# Editing a minibinder against a Streptomyces RrF2 family regulator

The starting design is a 67-residue, three-helix minibinder, and its target is an RrF2 family transcriptional regulator from an unclassified Streptomyces.

Target sequence: MRISARTDYAIRAMAELAGDQDRPLKAEDIAGRQDIPVRFLFVVLSDLRQARLVSSVRGPDGGYALTRPPEEITVADVIRAMDGPLVSVRDLKLTGLEYQGAAAPMPDVWRAVRASLRQVLEGTTLADLVRGTLPELVRERAREYNDDVRTYP

Starting binder sequence: GPEPLTEEEKILEAEFFKELEKIIYAYYDSKEEKYEALRELAEKFKDNKELYEFGLEFIEKEKEFYE

In silico complex, binder last:
Amino acid sequence: MRISARTDYAIRAMAELAGDQDRPLKAEDIAGRQDIPVRFLFVVLSDLRQARLVSSVRGPDGGYALTRPPEEITVADVIRAMDGPLVSVRDLKLTGLEYQGAAAPMPDVWRAVRASLRQVLEGTTLADLVRGTLPELVRERAREYNDDVRTYP
Amino acid sequence: GPEPLTEEEKILEAEFFKELEKIIYAYYDSKEEKYEALRELAEKFKDNKELYEFGLEFIEKEKEFYE
Repeated sequence: MRISARTDYAIRAMAELAGDQDRPLKAEDIAGRQDIPVRFLFVVLSDLRQARLVSSVRGPDGGYALTRPPEEITVADVIRAMDGPLVSVRDLKLTGLEYQGAAAPMPDVWRAVRASLRQVLEGTTLADLVRGTLPELVRERAREYNDDVRTYP
Repeated sequence: GPEPLTEEEKILEAEFFKELEKIIYAYYDSKEEKYEALRELAEKFKDNKELYEFGLEFIEKEKEFYE
């Protein structure tokens, strides 16, 4: 899985919207808070709106707002809306992939990668990001990264 | 890759997106009035190919949203 710059900006924008549920946020404020180039932010917001993850709100207090509660939107939802499936091989879904000879076990390797990604990304909501209380599985996996960096610089 | 923006280009970009944001939050009697406002914005910047094309593409995305 590769996270595009567009998807990274989308996650940042969605996190800001989740953190300020009392009122819509203006695009200008999102861009300033997350250091997003304004041109890219409008592309991102348009794509998020097409995916029905955000809506625009009219009026002097208007801006952008989430279409669902932050507890109902996962990081995986945002990634899929922007970049499509979490795992693909040669632009194909994992369903029906077959390998021959010495490579025959590869479908199970890809399924395991997908399962691991889903546990983390589908297990993490926008509400988790805003509160800073990530699921235990996510925190444990993050600690493993930190231990590896210290042990093997 | 894209060249850094000149000071004049930064000013035009800031003005374009400030006006775009106003259109997004404005009340319109119909979708057609909104599309007309967006087209007028794009035409105002027609001498800047990148902003003009962005404005036209934004109109098409708006139309697709309502299909």

All structures and changes in binding described here come from computer prediction, with none measured at the bench.

In binder helix 1, F17, L20, E21 and I24 gather around target F42, while Y25 lies against target K26 and G62 through Y64. The following loop runs past target R58 and G59. Binder helix 3 follows a target helix, with F54 against target R39 and V43 and its far end near target D47, R49, Q50 and R52.

Each design edits the binder and is compared with the reference, the best design so far.

## Design 1: E64K+F65Y

Binder E64 only grazes target Q50, while F65 rests against target R49, Q50 and R52. Editing both leaves the ranking about level, so the reference stays. Y65 gains hydrogen bonds to target R52 but loses Q50, and K64 remains peripheral. Extra hydrogen bonds do not automatically improve a design.

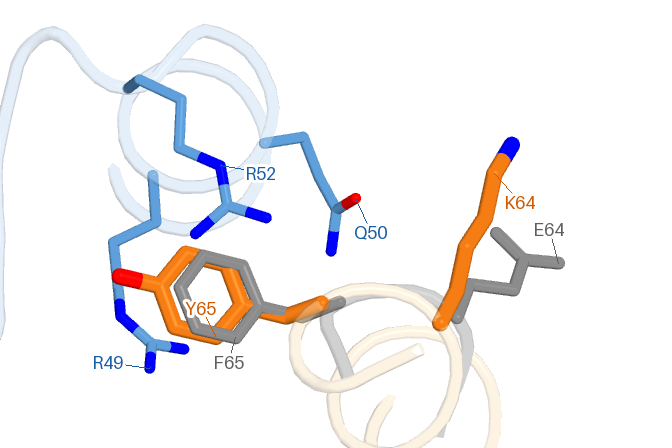
F65Y and E64K near target R49, Q50 and R52, with old side chains gray, new ones orange and target residues blue. Throughout, dashed lines are the polar contacts of just the one model drawn; a bond that most other predictions lack is treated as absent in the text.

## Design 2: I24M+F58M+F65Y

Binder I24 sits against target F42, F58 has no consistent partner, and F65 lies along target R49, Q50 and R52. This design ranks lower and is dropped. Both methionines make only light contact, Y65 forms no hydrogen bond, and binder K61 and Y66 lose theirs to target Q50 and R49. Looser packing and fewer polar links may share the blame.

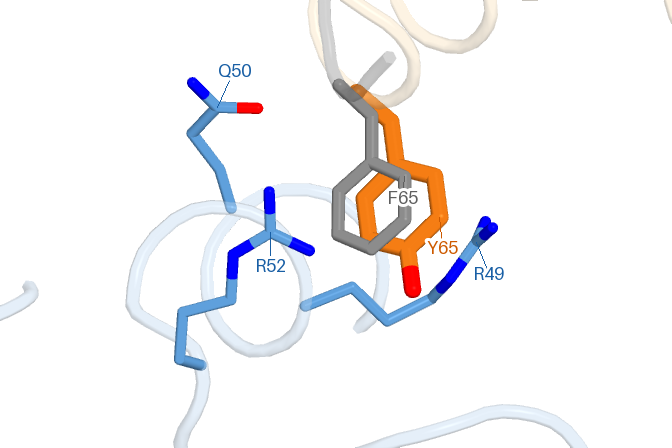
F65Y beside target R49, Q50 and R52.

## Design 3: F17Y+E21D+Y66F

Binder F17 contacts target V38, R39 and F42. E21 hydrogen-bonds to the backbone of target A27 and E28, and Y66 to target R49. The edited binder ranks far worse, with no reliable placement on the target. The shorter aspartate may fail to reach the backbone, but the three edits cannot be separated.

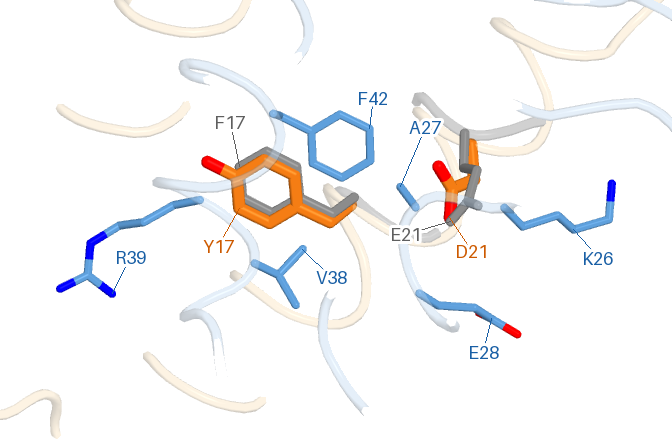
E21D and F17Y with target A27, E28, V38, R39 and F42.

## Design 4: K34F+F65Y

Binder K34, in helix 2, holds a positive charge near the positive target R49, and F65 lies against target R49, Q50 and R52. The pair is expected to enhance affinity and becomes the reference.

F34 brushes target R58, Y65 hydrogen-bonds to target R52, and the backbone of binder I24 now bonds to R58. Binder E50 loses its salt bridge to target R39, and Y66 its bond to target R49. Since earlier designs with F65Y show no gain, relief of charge repulsion is a plausible explanation, although K34F is never tested alone.

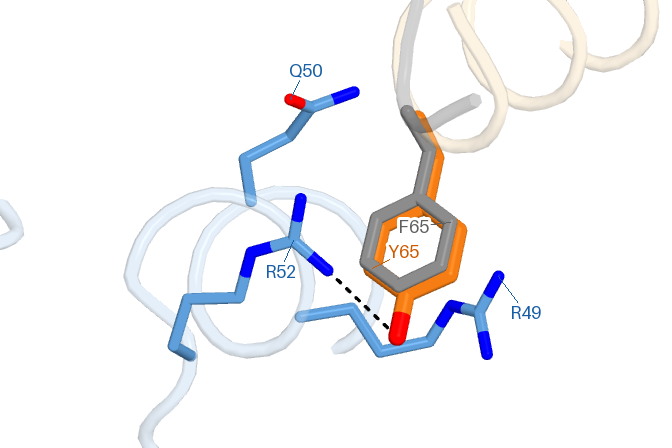
F65Y with target R49, Q50 and R52.

## Design 5: I24M+Y27E+E64K

Binder I24 contacts target F42 and R58, Y27 lies against target R58 and G59, and E64 skims target Q50. This combination outperforms the reference in silico, and all three edits carry forward.

M24 gives up F42 but keeps its backbone bond to target R58, and binder I23 adds another, while K61 loses its salt bridge to target D47. K64 stays marginal. E27 keeps the tyrosine's neighbors, and its negative charge may suit the arginine, though no salt bridge appears.

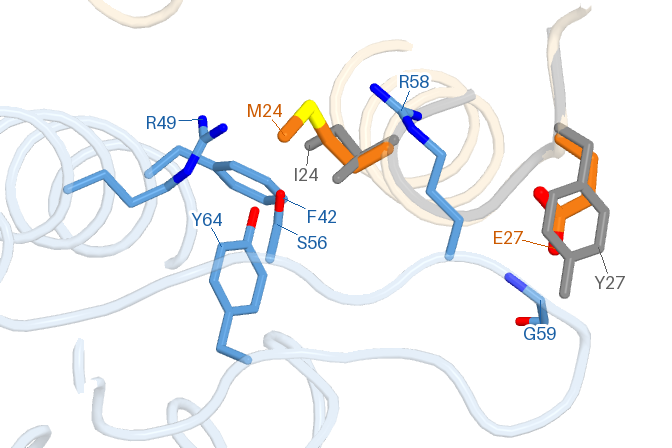
I24M and Y27E near target F42, R58 and G59.

## Design 6: Y25K+L51F+Y65Q

Binder Y25 nestles against target K26 and G62 through Y64, hydrogen-bonding to the backbone of target A27 and G59. L51 grazes target R39, and Y65 covers target R49, Q50 and R52. The design ranks far lower and yields no trustworthy complex. Removing two well-engaged rings is a likely cause, and lysine would also bring a like charge toward target K26.

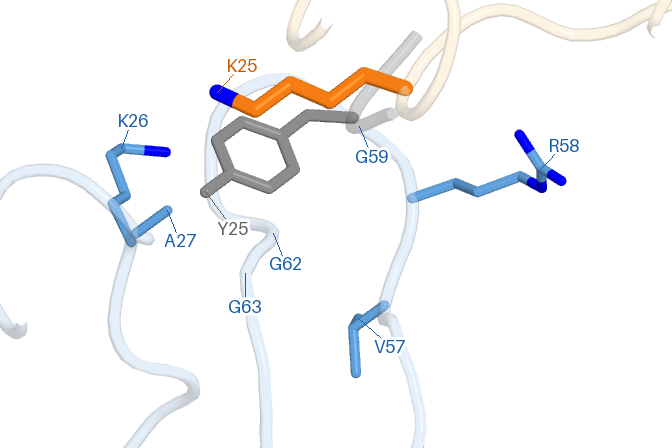
Y25K near target K26, A27, G59, G62 and G63.

## Design 7: F17W+Y25F+A26S

Binder F17 meets target V38, R39 and F42, Y25 bonds to the backbone of target A27, and A26 uses its own backbone to bond to target R58. A large drop in rank follows.

Both new rings keep their neighbors and S26 keeps the bond. However, F25 lacks the hydroxyl needed to reach target A27, and binder I23 and F54 release target R58 and R39, respectively. The hydroxyl may matter, though it is not isolated here.

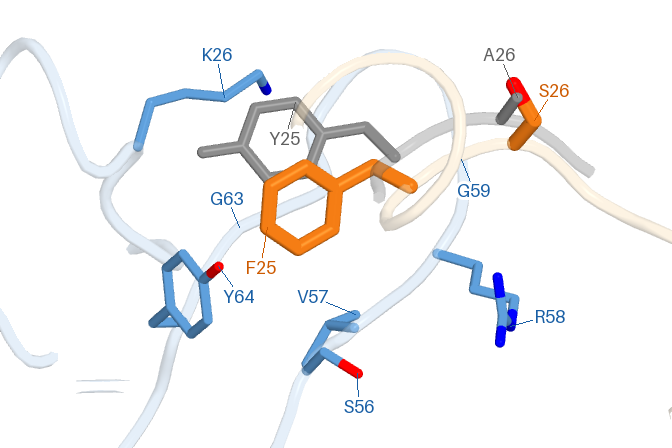
Y25F and A26S with target K26, S56, R58, G59 and Y64.

## Design 8: F17Y+E50H+F58A

Binder F17 sits against target V38, R39 and F42, while E50 lightly touches target R39 and F58 brushes target F42 and S46. The design underperforms badly in silico, and its placement is uncertain. As in design 3, a hydroxyl at position 17 may fit poorly. Shrinking F58 could also leave a cavity.

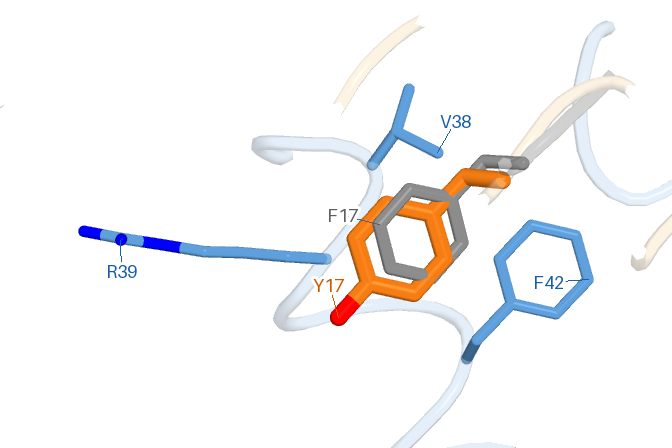
F17Y beside target V38, R39 and F42.

## Design 9: E27Q+F34Y

Binder E27 lies against target R58 and G59, and F34 now also rests on R58. Together these small edits are expected to reduce affinity sharply. Both new residues make only glancing contact, and backbone bonds from binder I23 to target R58 and K61 to target Q50 disappear. A regained salt bridge between binder E50 and target R39 does not compensate. Losing the negative charge may loosen the loop.

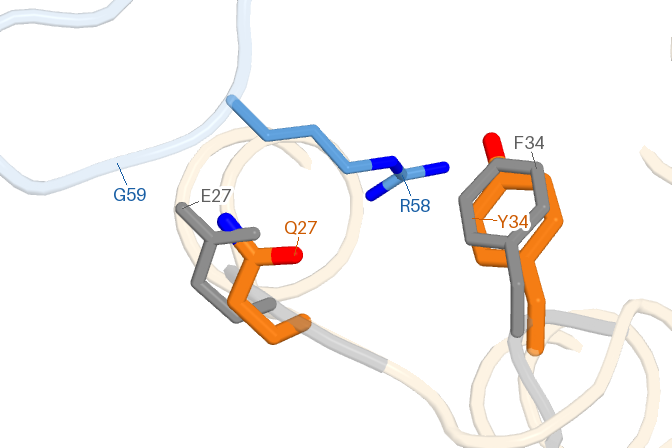
E27Q and F34Y near target R58 and G59.

## Design 10: E27K+L51F

Binder E27 borders target R58 and G59, and L51 just reaches target R39. The result ranks far worse. K27 keeps the same neighbors, while F51 finds no lasting partner. The contacts explain little, but a positive charge beside target R58 is a plausible liability.

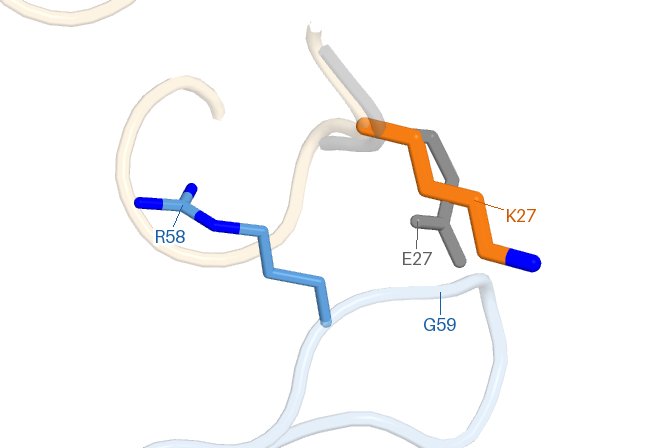
E27K beside target R58 and G59.

## Design 11: Y28W+F54Y

Binder Y28 leans on target R58, and F54 on target R39 and V43. Enlarging both sends the design far down the ranking. Y54 keeps its contacts and adds a bond to the backbone of target R39, but W28 hardly meets target R58 and binder I23 loses its bond there. The bulkier tryptophan may disturb the loop.

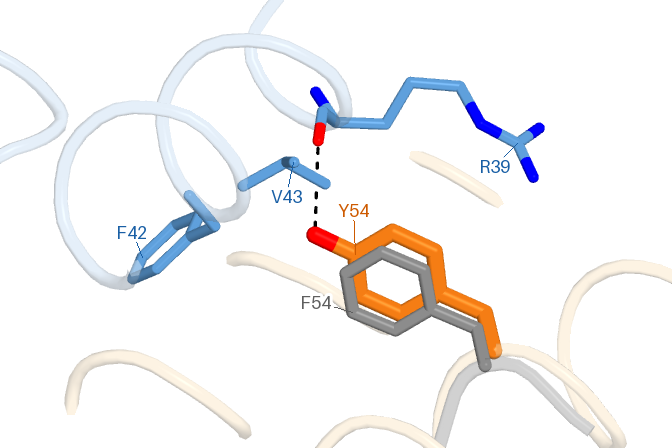
F54Y with target R39, F42 and V43.

## Design 12: A26S+K61Y+E62F

The backbones of binder A26 and K61 bond to target R58 and Q50, respectively, and E62 forms a salt bridge with target R49. This design ranks far lower, and the prediction settles on no dependable arrangement. Aromatic rings probably serve poorly in place of charges facing target D47 and R49.

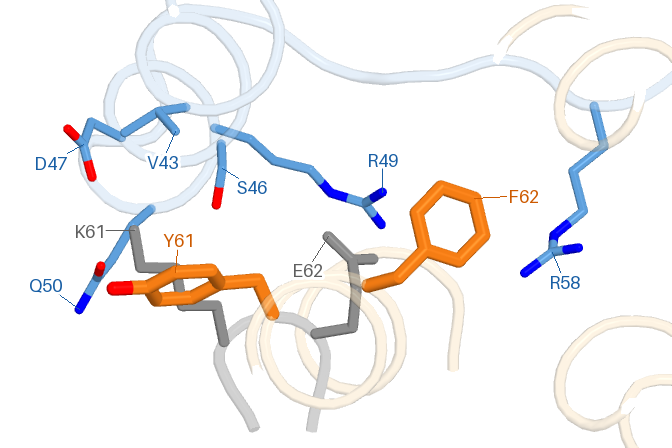
K61Y and E62F near target S46, D47, R49 and Q50.

## Design 13: I23L+K61R+E67Q

Binder I23 and K61 make backbone bonds to target R58 and Q50, respectively, while E67 has no regular contact. The design ranks higher and takes over as the reference.

R61 keeps the Q50 bond and adds a salt bridge to target D47 and a hydrogen bond to target S46. Binder Y66 bonds to target R58, L23 only skims it, and Q67 stays free. Arginine's broad, charged tip can serve two partners, making K61R the likeliest contributor of the three.

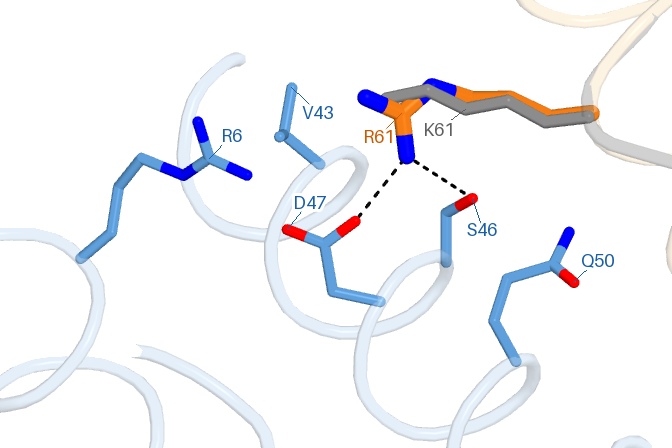
K61R with target S46, D47 and Q50.

## Design 14: E27Y+E62R

Binder E27 now lightly touches target R58 and G59, and E62 pairs with target R49. The design ranks far worse, without a credible bound arrangement. Tyrosine at position 27 is compatible with the starting complex, so suspicion falls mainly on E62R, which would turn attraction to target R49 into repulsion.

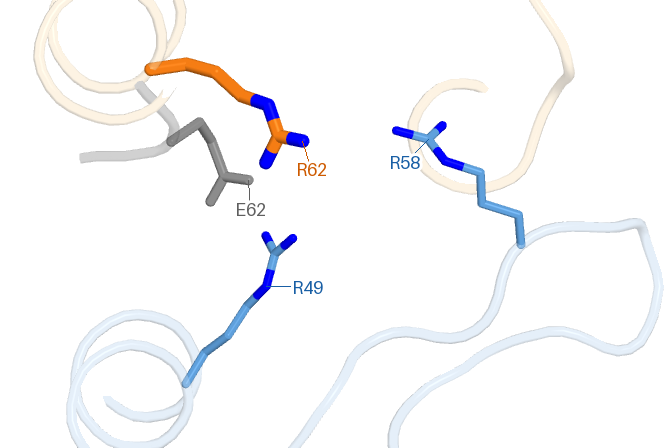
E62R near target R49 and R58.

## Design 15: A26Q+Y28R+E50L

Binder A26 bonds to target R58, Y28 lies against that arginine, and E50 grazes target R39. These edits underperform in silico. R28 places a like charge beside target R58, which loses its bonds to binder positions 24, 26 and 66, and L50 drifts out of contact. Repulsion may unsettle the network around the arginine.

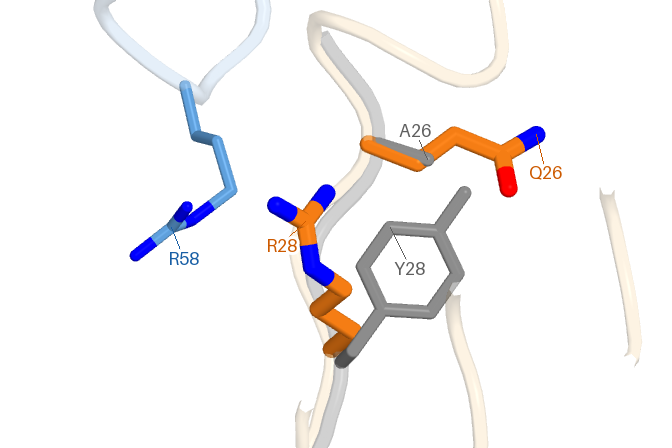
Y28R and A26Q beside target R58.

## Design 16: E13Q+F54L

Binder E13 brushes target R39, while F54 presses against target R39 and V43. Predicted affinity falls steeply. Q13 remains peripheral, and L54 loses V43 and scarcely reaches R39. Leucine seems too small to replace the ring, although removing a negative charge near R39 could contribute.

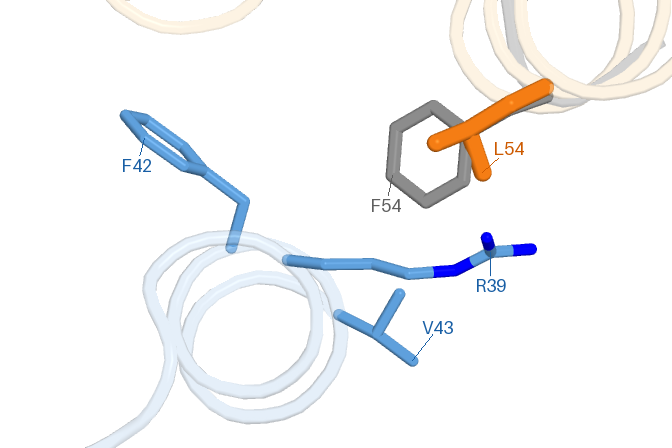
F54L with target R39, F42 and V43.

## Design 17: R61L+Y65L

Binder R61 bonds to target S46, D47 and Q50, and Y65 contacts target R49 and R52. The double leucine design ranks worse. L61 meets target V43 and L65 meets target R49 and Q50, but the hydrogen bonds and salt bridge at these positions vanish. Nonpolar contact appears a poor substitute on this polar surface.

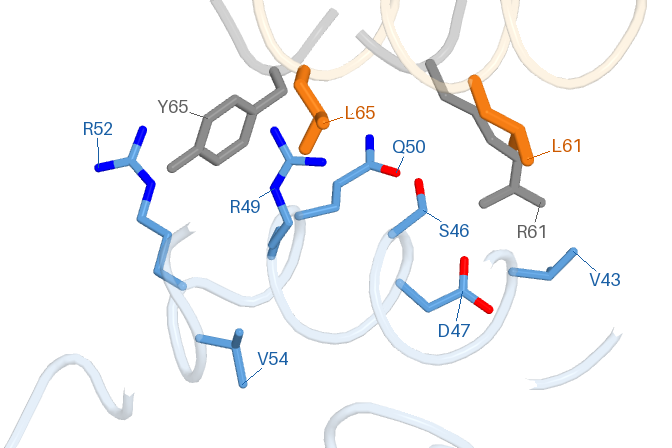
Y65L and R61L near target V43, S46, D47, R49, Q50 and R52.

## Design 18: E50D+F54L+R61N

Binder E50 skims target R39, F54 covers target R39 and V43, and R61 links target S46, D47 and Q50. Shortening all three ranks far lower. D50 gains a salt bridge to target R39, but L54 again loses V43, and N61 keeps only the backbone bond to Q50. Those losses probably outweigh the new bridge.

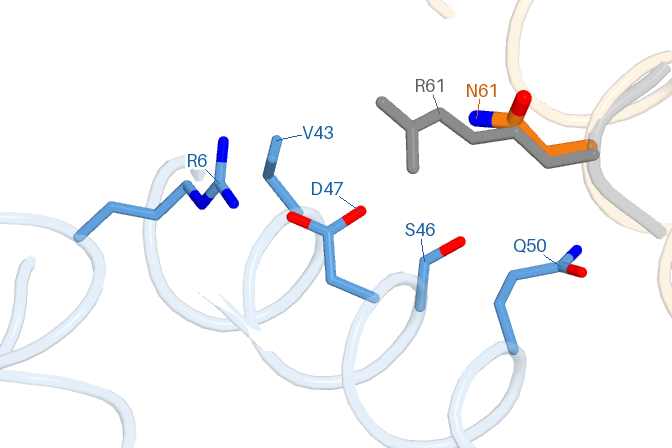
R61N with target S46, D47 and Q50.

## The final design

Design 13 is the best overall, ranking far above the start with a confidently predicted interface. It carries I23L+I24M+Y27E+K34F+K61R+E64K+F65Y+E67Q.

Final binder sequence: GPEPLTEEEKILEAEFFKELEKLMYAEYDSKEEFYEALRELAEKFKDNKELYEFGLEFIEREKKYYQ

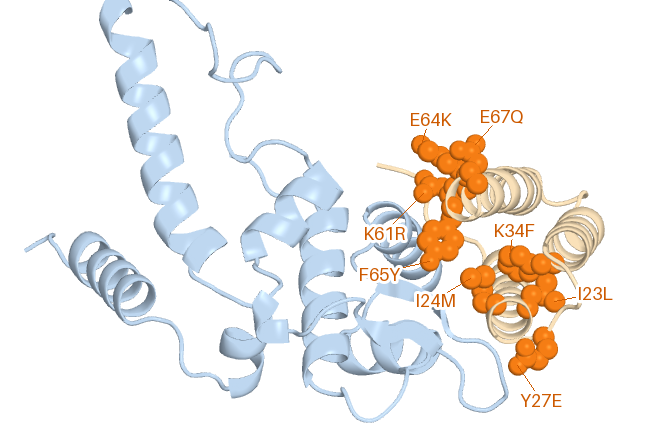
The whole final complex, with the target pale blue, the binder pale orange and side chains that differ from the start as orange spheres.

## What this target wants

Because the edits come in groups, preferences at single positions remain inferences. The predictions favor keeping binder F17 and L20 against target F42, and F54 against target R39 and V43. They also favor retaining E21 and Y25, whose side chains hydrogen-bond to the target backbone around A27.

Around target R58, the favored binder offers backbone hydrogen bonds from positions 24 and 26, glutamate at 27, tyrosine at 28 and 66, and phenylalanine at 34. Along helix 3, it matches charges, with arginine at 61 for target S46 and D47 and glutamate at 62 for target R49. Tyrosine at 65 lies against target R49 and R52.

The predictions disfavor positive charges at binder positions 27, 28, 34 and 62, all near target arginines, as well as smaller side chains at 54 and 61. Even modest changes to the rings at 17, 25 and 54 appear only in designs that rank far lower, and a new hydrogen bond or salt bridge is no assurance of a higher rank.